The binder covers the face of a helix that is greasy in the middle and polar at its ends, along with a neighbouring turn between strands. This surface belongs to a bacterial single-stranded DNA-binding protein, and the binder is a nanobody.

Target sequence: MPTVNELLEEAKSELSHLQSGEIFLVRDLFKGYDWNRISRSDRLLLGTLFLNYIKTNNIGVVPIEKTSSGQQKYEKSDNNGDTKQSR

Starting nanobody: QVQLQESGGGLVQPGGSLRLSCAASGFTFSKHLMYWVRQAPEKGLEWVSTITEGDGTTYYKDSVKGRFTVSRDNAKNTLYLQMNSLKPEDAAQYYCATDDPNTYDPFAYRGQGTQVTVSS

Backbone model:
């Protein structure tokens, strides 16, 4: 049974498979049957750790509005988001 | 109804210590993850620490590891945050939080917060 920290590393590794503009939830970074085996407590904690990672590391992913059930949504941003590109 | 009430904030000098408390009622405290979050002016809500259900495993934001200690007393329905070696960047309104079992929002319930001010 993976620890929450191991689950976090798996989630981080899956980010490279996303294309610019895609919107996702943390659960979308896992196979459905693997996600279903994670306890609710670990899912909540994983979500908290992932949000902290995103906010702390400026990796081209931004949090956006939550779903109606309270799940944090994310958008894979364009890595060319430098403000100097005003043409 | 879920109630959370933070206390223990105040003014300290850099390097000082504070101990925050959060009194909880209206839910089975020992069965919930409990969170400390904070908000400084013009910044969003920032996760600080979590303790899991029961006797609890603890998790910390990297910038507070080794300085802050979260703990819980399930018999008193109370969450604590011991803050040592405080820095100006730790100044914020601190909230305890917990989830609503009907949603996936970890911070669905929060108290009014308690202010921590760090100034020389």
């Amino acid at each position: 049974m993976p620890t929450v920290n191991e689950l976090l590393e798996e989630a981080k590794s899956e980010l490279s498979h996303l294309q610019s503009g895609e919107i996702f939830l943390v659960r979308d970074l896992f196979k459905g049957y693997d996600w279903n085996r994670i306890s609710r407590s670990d899912r909540l904690l994983l979500g908290t750790l992932f949000l902290n990672y995103i906010k702390t590391n400026n990796i081209g992913v931004v949090p956006i509005e939550k779903t109606s059930s309270g799940q944090q949504k994310y958008e894979k941003s364009d890595n060319n988001g430098d403000t100097k590109q005003s043409r | 109804q879920v109630q959370l009430q933070e206390s223990g904030g105040g003014l300290v000098q850099p390097g000082g210590s504070l101990r925050l408390s959060c009194a909880a009622s209206g839910f089975t405290f020992s069965k919930h993850l409990m969170y400390w979050v904070r908000q400084a002016p013009e910044k969003g809500l920032e996760w600080v620490s979590t303790i899991t259900e029961g006797d609890g495993t603890t998790y910390y934001k990297d910038s507070v590891k080794g300085r802050f200690t979260v703990s819980r007393d399930n018999a008193k329905n109370t969450l604590y945050l011991q803050m040592n070696s405080l820095k100006p960047e730790d100044a914020a309104q601190y909230y305890c939080a917990t989830d609503d079992p009907n949603t996936y929002d970890p911070f669905a319930y929060r108290g009014q917060g308690t202010q921590v001010t760090v100034s020389s």

Numbering is sequential along each chain and follows no antibody scheme. The target's Leu44, Leu45, Thr48 and Leu49 form the central patch, while its Arg40, Lys66 and Ser69 meet the binder's CDR3 loop. All structures and outcomes here are computed, and none has been confirmed by experiment.

## Asp105→Tyr

Asp105, in the binder's CDR3, forms a salt bridge with target Lys66. What happens when tyrosine takes its place?

Prediction: The substitution is expected to diminish binding sharply. The mutant cannot be placed reliably on the target, plausibly because a bulky neutral ring cannot replace the charge pair. The starting design remains the running best.

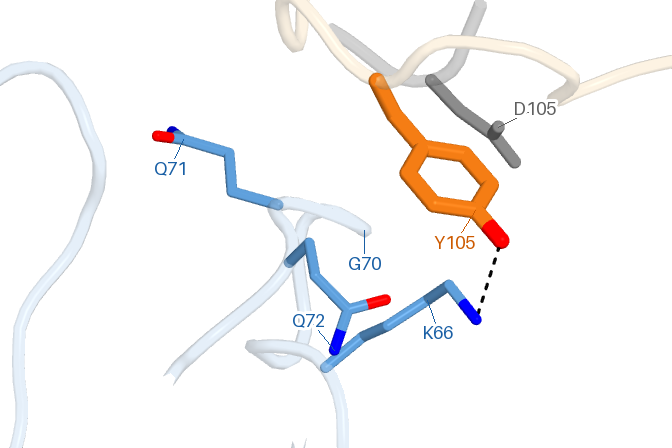
Asp105→Tyr, with the old side chain in gray, the new one in orange, and target Lys66, Gly70, Gln71 and Gln72 in blue. These views use one predicted model apiece and draw its polar contacts as dashes; the text follows the consensus of the predictions, so the two can differ.

## Phe107→Gln

Phe107 of CDR3 only grazes target Thr48. How does a polar glutamine fare there?

Prediction: Computed binding is about the same, so phenylalanine stays. Gln107 makes no lasting contact and binder Leu33 loses its packing against target Leu44, but neither change seems to matter much.

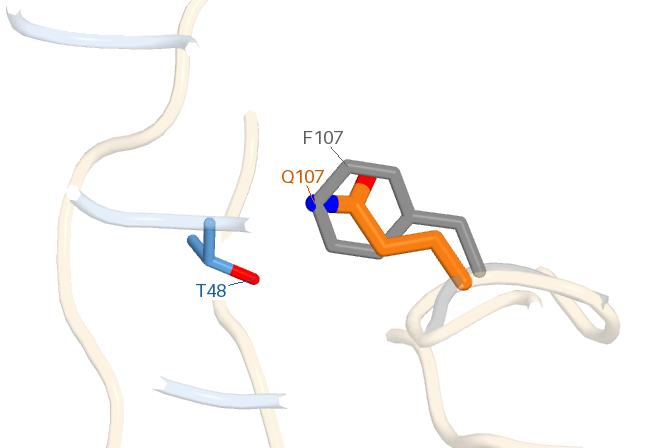
Phe107→Gln, shown with target Thr48.

## Tyr104→Asp

In CDR3, Tyr104 rests against target Gln71 and shares a backbone-to-backbone hydrogen bond with target Ser69. What does a small, acidic aspartate do here?

Prediction: It is predicted to boost binding, and this mutant becomes the running best. Asp104 keeps the earlier contacts and adds a side-chain hydrogen bond to target Ser69, which probably steadies the loop against the turn.

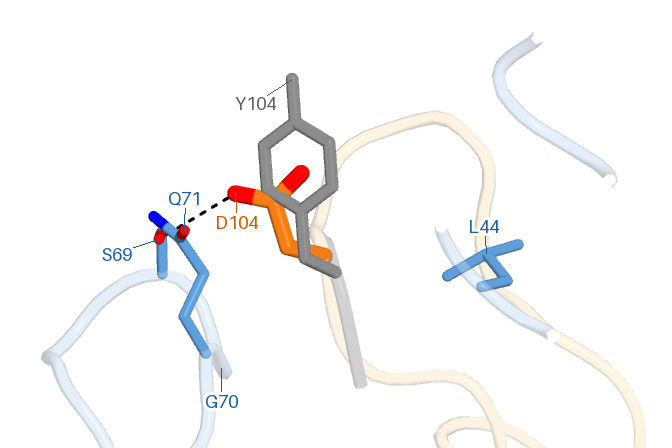
Tyr104→Asp, with target Leu44, Ser69, Gly70 and Gln71.

## Tyr35→Leu

Tyr35 of CDR1 lies against target Thr48. What follows from trading its ring for leucine?

Prediction: Modelled binding is greatly diminished, and tyrosine stays. Leu35 hardly reaches target Thr48, and binder Asp104 loses its hydrogen bonds to target Ser69. The shorter side chain may leave a gap that unsettles CDR3.

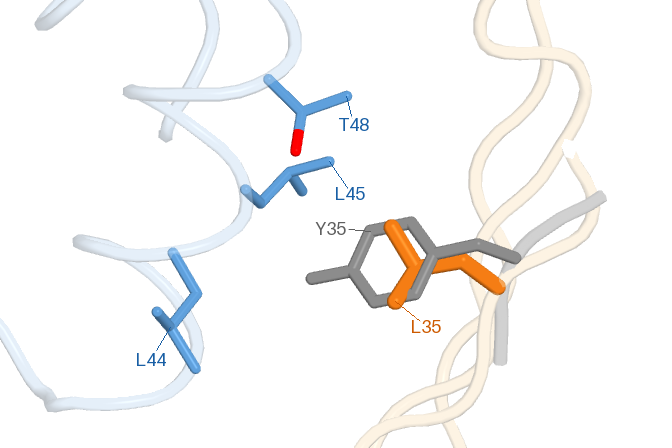
Tyr35→Leu, with target Leu44, Leu45 and Thr48.

## Thr103→Ser

Thr103 of CDR3 hydrogen-bonds to target Arg40 through its backbone. Does serine, smaller by a methyl group, change anything?

Prediction: Expected binding holds level, and the substitution is not kept. Ser103 preserves the backbone bond, probably the part that counts, and adds a hydrogen bond to the backbone of target Ser69 without evident benefit.

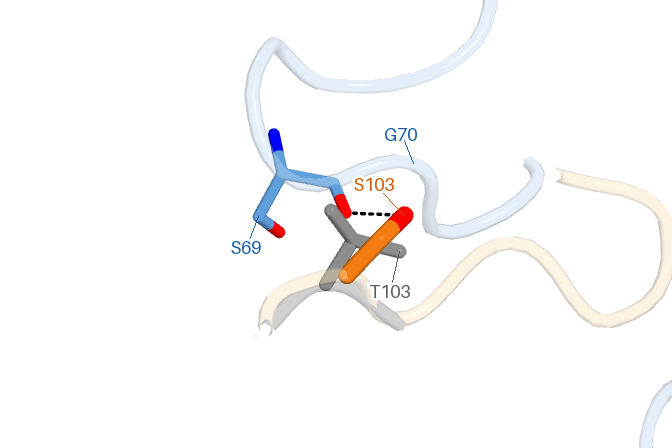
Thr103→Ser, with target Ser69 and Gly70.

## Phe107→Tyr

Binder Phe107 just brushes target Thr48. What if it gains a hydroxyl and becomes tyrosine?

Prediction: Binding is predicted to be essentially unchanged, so the running best stands. Tyr107 touches target Thr48 just as lightly, which suggests a peripheral position.

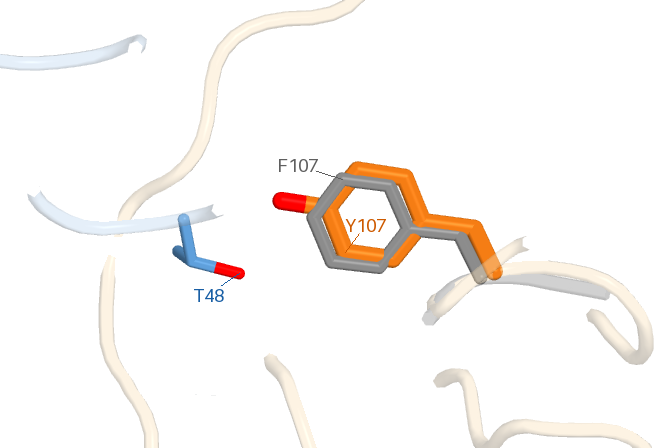
Phe107→Tyr, shown with target Thr48.

## Asp104→Asn

Binder Asp104 hydrogen-bonds to target Ser69 and leans on target Gln71. How does asparagine, its neutral counterpart, compare?

Prediction: This mutant is predicted to diminish binding severely, and aspartate is retained. Asn104 still meets target Gln71 but loses the backbone and side-chain bonds to target Ser69. Since the shapes are so similar, the carboxylate's strength as a hydrogen-bond acceptor is a likely explanation.

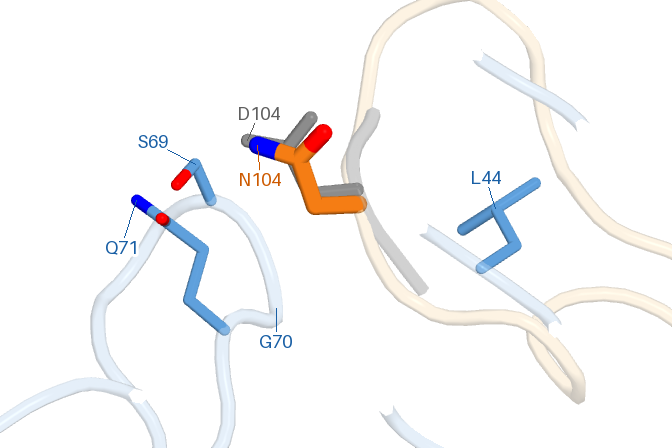
Asp104→Asn, with target Leu44, Ser69, Gly70 and Gln71.

## Asp99→Asn

Asp99 of CDR3 makes a salt bridge with target Arg40 and touches target Leu44. What does asparagine do at this position?

Prediction: Computed binding is diminished, so Asp99 stays. Asn99 keeps the packing but not the salt bridge, and binder Asp104 loses its side-chain bond to target Ser69. A new hydrogen bond from the backbone of binder Pro101 to target Arg40 apparently cannot make up for the missing charge.

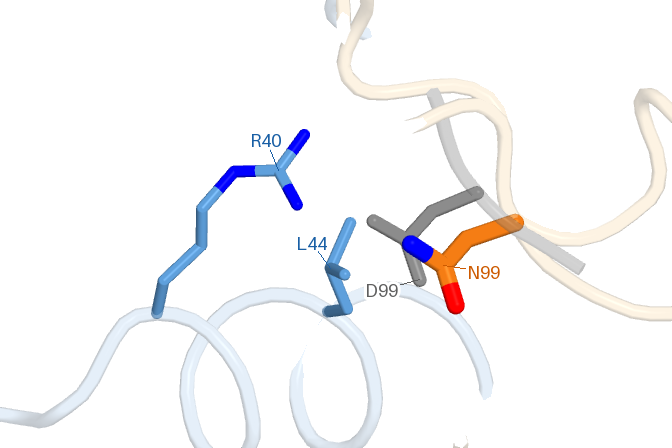
Asp99→Asn, with target Arg40 and Leu44.

## Asp100→Trp

Next along CDR3, Asp100 offers its backbone for a hydrogen bond with target Arg40. What is the effect of tryptophan here?

Prediction: Tryptophan is expected to diminish binding greatly and is dropped. No dependable bound arrangement emerges. A backbone contact alone does not explain this, though the large ring may distort the loop, or the lost charge may matter near the arginine.

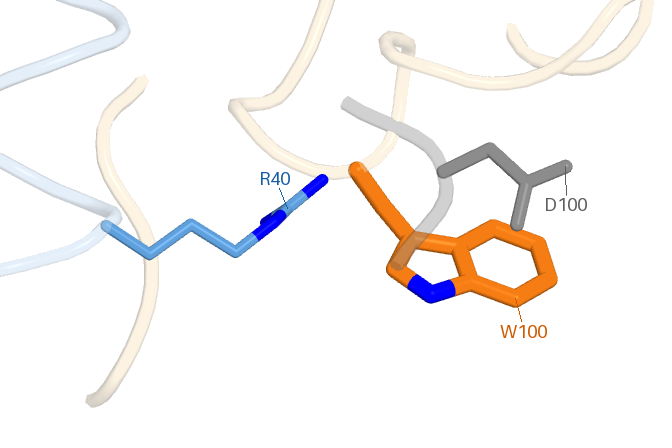
Asp100→Trp, with the mutant laid onto the earlier design's pose and target Arg40 drawn.

## Tyr59→Leu

In the running best, Tyr59 of CDR2 covers target Leu45 and Leu49. How does a leucine fare against these leucines?

Prediction: Modelled binding falls steeply, leaving the running best as it is. The mutant's placement is uncertain, so its contacts cannot be read. Perhaps the patch needs the reach and flat face of a ring.

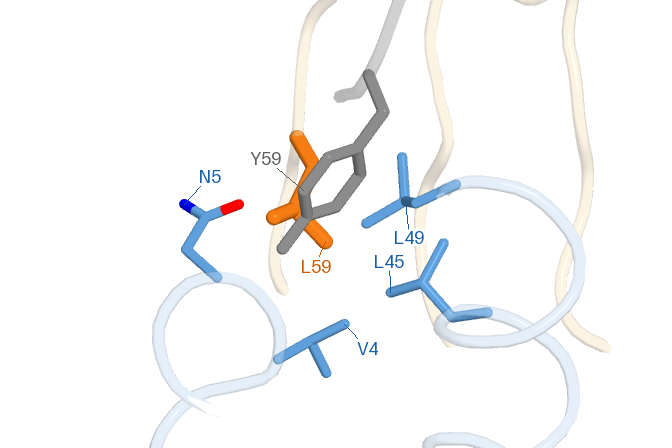
Tyr59→Leu, with target Val4, Asn5, Leu45 and Leu49.

## Thr50→Tyr

Thr50 of CDR2 sits against target Leu45. What comes of enlarging it to tyrosine?

Prediction: The larger residue is predicted to diminish binding drastically, and threonine stays. The nanobody finds no convincing position on the target, possibly because this central spot has no room for a ring.

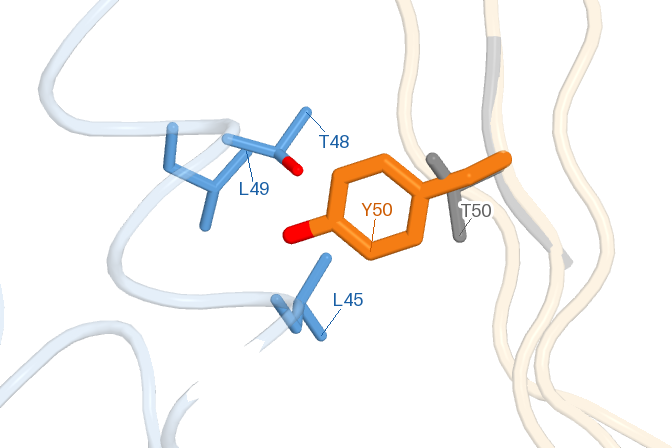
Thr50→Tyr, with the mutant laid onto the earlier design's pose and target Leu45, Thr48 and Leu49 drawn.

## Pro106→Tyr

Pro106 of CDR3 nestles against target Leu44. What does the interface make of a tyrosine instead?

Prediction: Expected binding is diminished, so proline remains. Tyr106 reaches target Gly47, Thr48 and Leu51, and binder Leu33, Asp105 and Phe107 gain packing. However, binder Trp47 leaves target Thr48, binder Tyr59 leaves target Leu49, and binder Asp104 loses its backbone bond to target Ser69. The new contacts seem to come at the price of a better original fit.

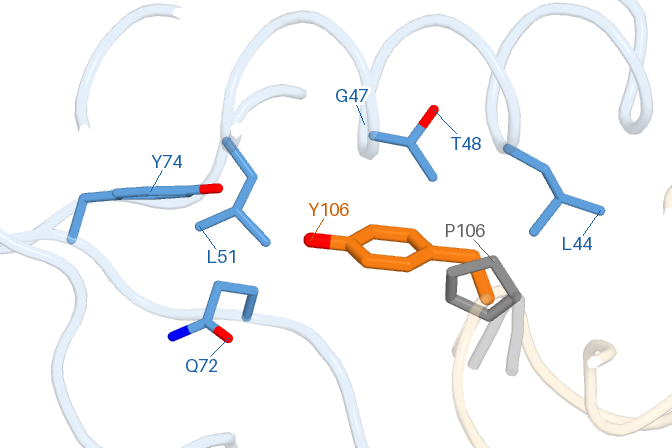
Pro106→Tyr, with target residues including Leu44, Gly47, Thr48 and Leu51.

## Tyr59→Gln

Binder Tyr59 spans target Leu45 and Leu49. What happens with a long, flexible glutamine?

Prediction: Glutamine is predicted to diminish binding sharply and is not carried forward. Gln59 touches target Leu45 but no longer Leu49, while binder Phe107 settles against target Thr48. Together with the leucine mutant, this points to a need for a broad aromatic surface.

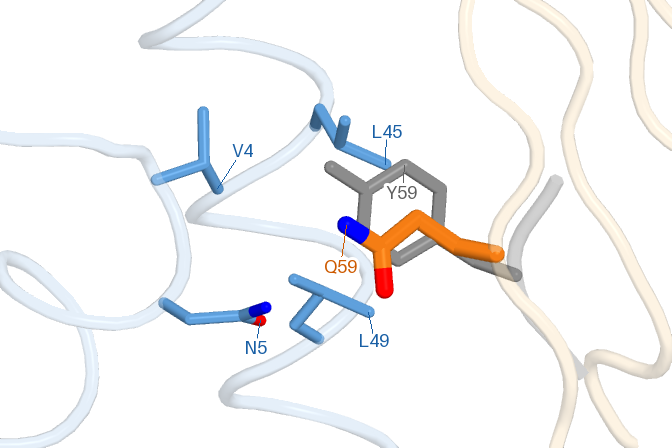
Tyr59→Gln, with target Val4, Asn5, Leu45 and Leu49.

## Tyr35→Phe

Binder Tyr35 presses on target Thr48. What if it loses only its hydroxyl and becomes phenylalanine?

Prediction: Modelled binding gets a boost, and Phe35 joins Asp104 in the running best. The ring still lies against target Thr48, so the contacts do not explain the gain. Phenylalanine may keep the reach that leucine lacks while avoiding the cost of burying a hydroxyl.

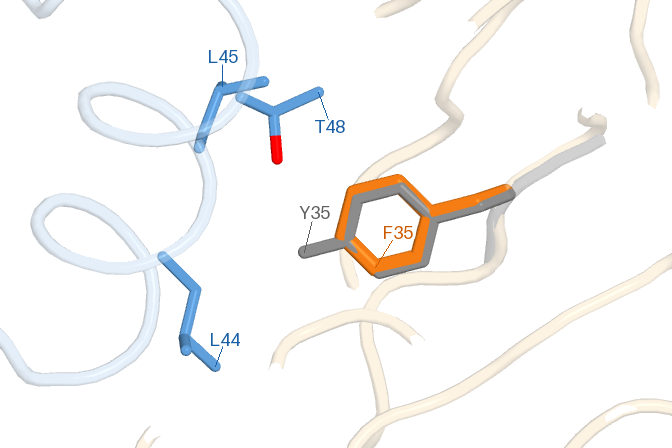
Tyr35→Phe, with target Leu44, Leu45 and Thr48.

## Asp105→Arg

Binder Asp105 still pairs with target Lys66. What does reversing its charge with arginine do?

Prediction: Computed binding is heavily diminished, and aspartate stays. Arg105 rests on target Gly70 without the salt bridge, and the side chains of binder Lys61 and Asp104 lose their bonds to target Asn52 and Ser69, respectively. As with tyrosine, losing the acid is the likely cause, perhaps worsened by repulsion.

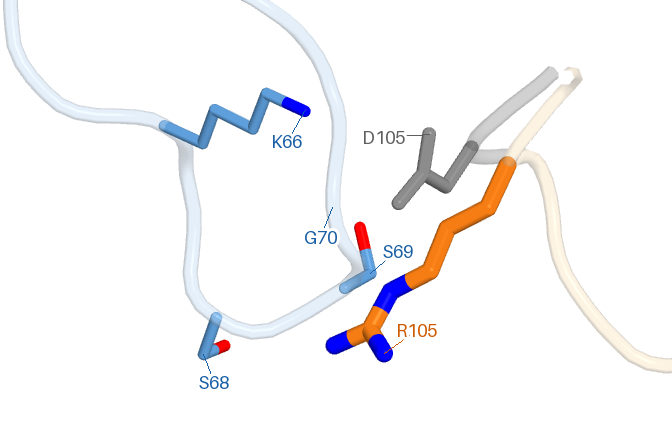
Asp105→Arg, with target Lys66, Ser68, Ser69 and Gly70.

## Pro101→Asp

Pro101 of CDR3 makes only glancing contact with target Arg40. How does an aspartate fare beside that positive charge?

Prediction: Little change in binding is expected, and proline is kept. Binder Lys61 gains a hydrogen bond to target Thr56, but Asp101 scarcely meets target Arg40. An acid that forms no salt bridge here seems to add little.

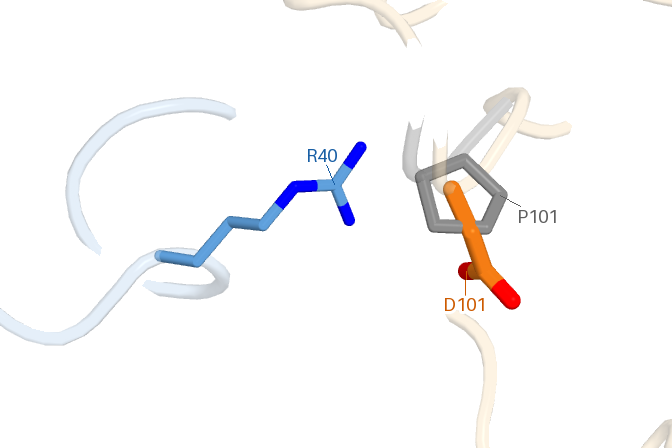
Pro101→Asp, shown with target Arg40.

## What this target wants

The overall best design carries Tyr35→Phe and Tyr104→Asp. Together they are predicted to boost binding over the start, with a confidently modelled interface.

Final nanobody: QVQLQESGGGLVQPGGSLRLSCAASGFTFSKHLMFWVRQAPEKGLEWVSTITEGDGTTYYKDSVKGRFTVSRDNAKNTLYLQMNSLKPEDAAQYYCATDDPNTDDPFAYRGQGTQVTVSS

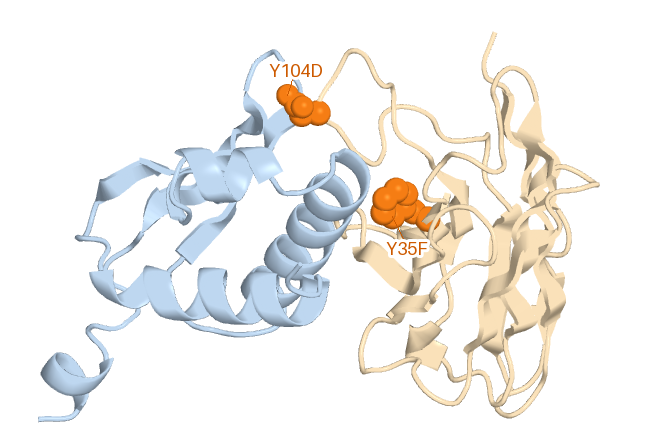
The whole final complex, with the target in pale blue, the binder in pale orange, and the side chains from Tyr35→Phe and Tyr104→Asp as orange spheres.

The predictions favor precisely placed acids in CDR3: Asp99 for target Arg40, Asp105 for target Lys66, and Asp104 for target Ser69. Over the helix they favor aromatic rings, with binder Phe35 on target Thr48 and binder Tyr59 on target Leu45, alongside the binder's compact Thr50 and Pro106. Binder Leu33, Trp47 and Glu53 also contact the helix, though no mutant tests them.

The predictions disfavor neutralizing or reversing those acids, removing the rings at binder positions 35 and 59, and putting large aromatics at positions 50, 100 and 106. Binder positions 101, 103 and 107 tolerate the substitutions tried but gain nothing clear from them.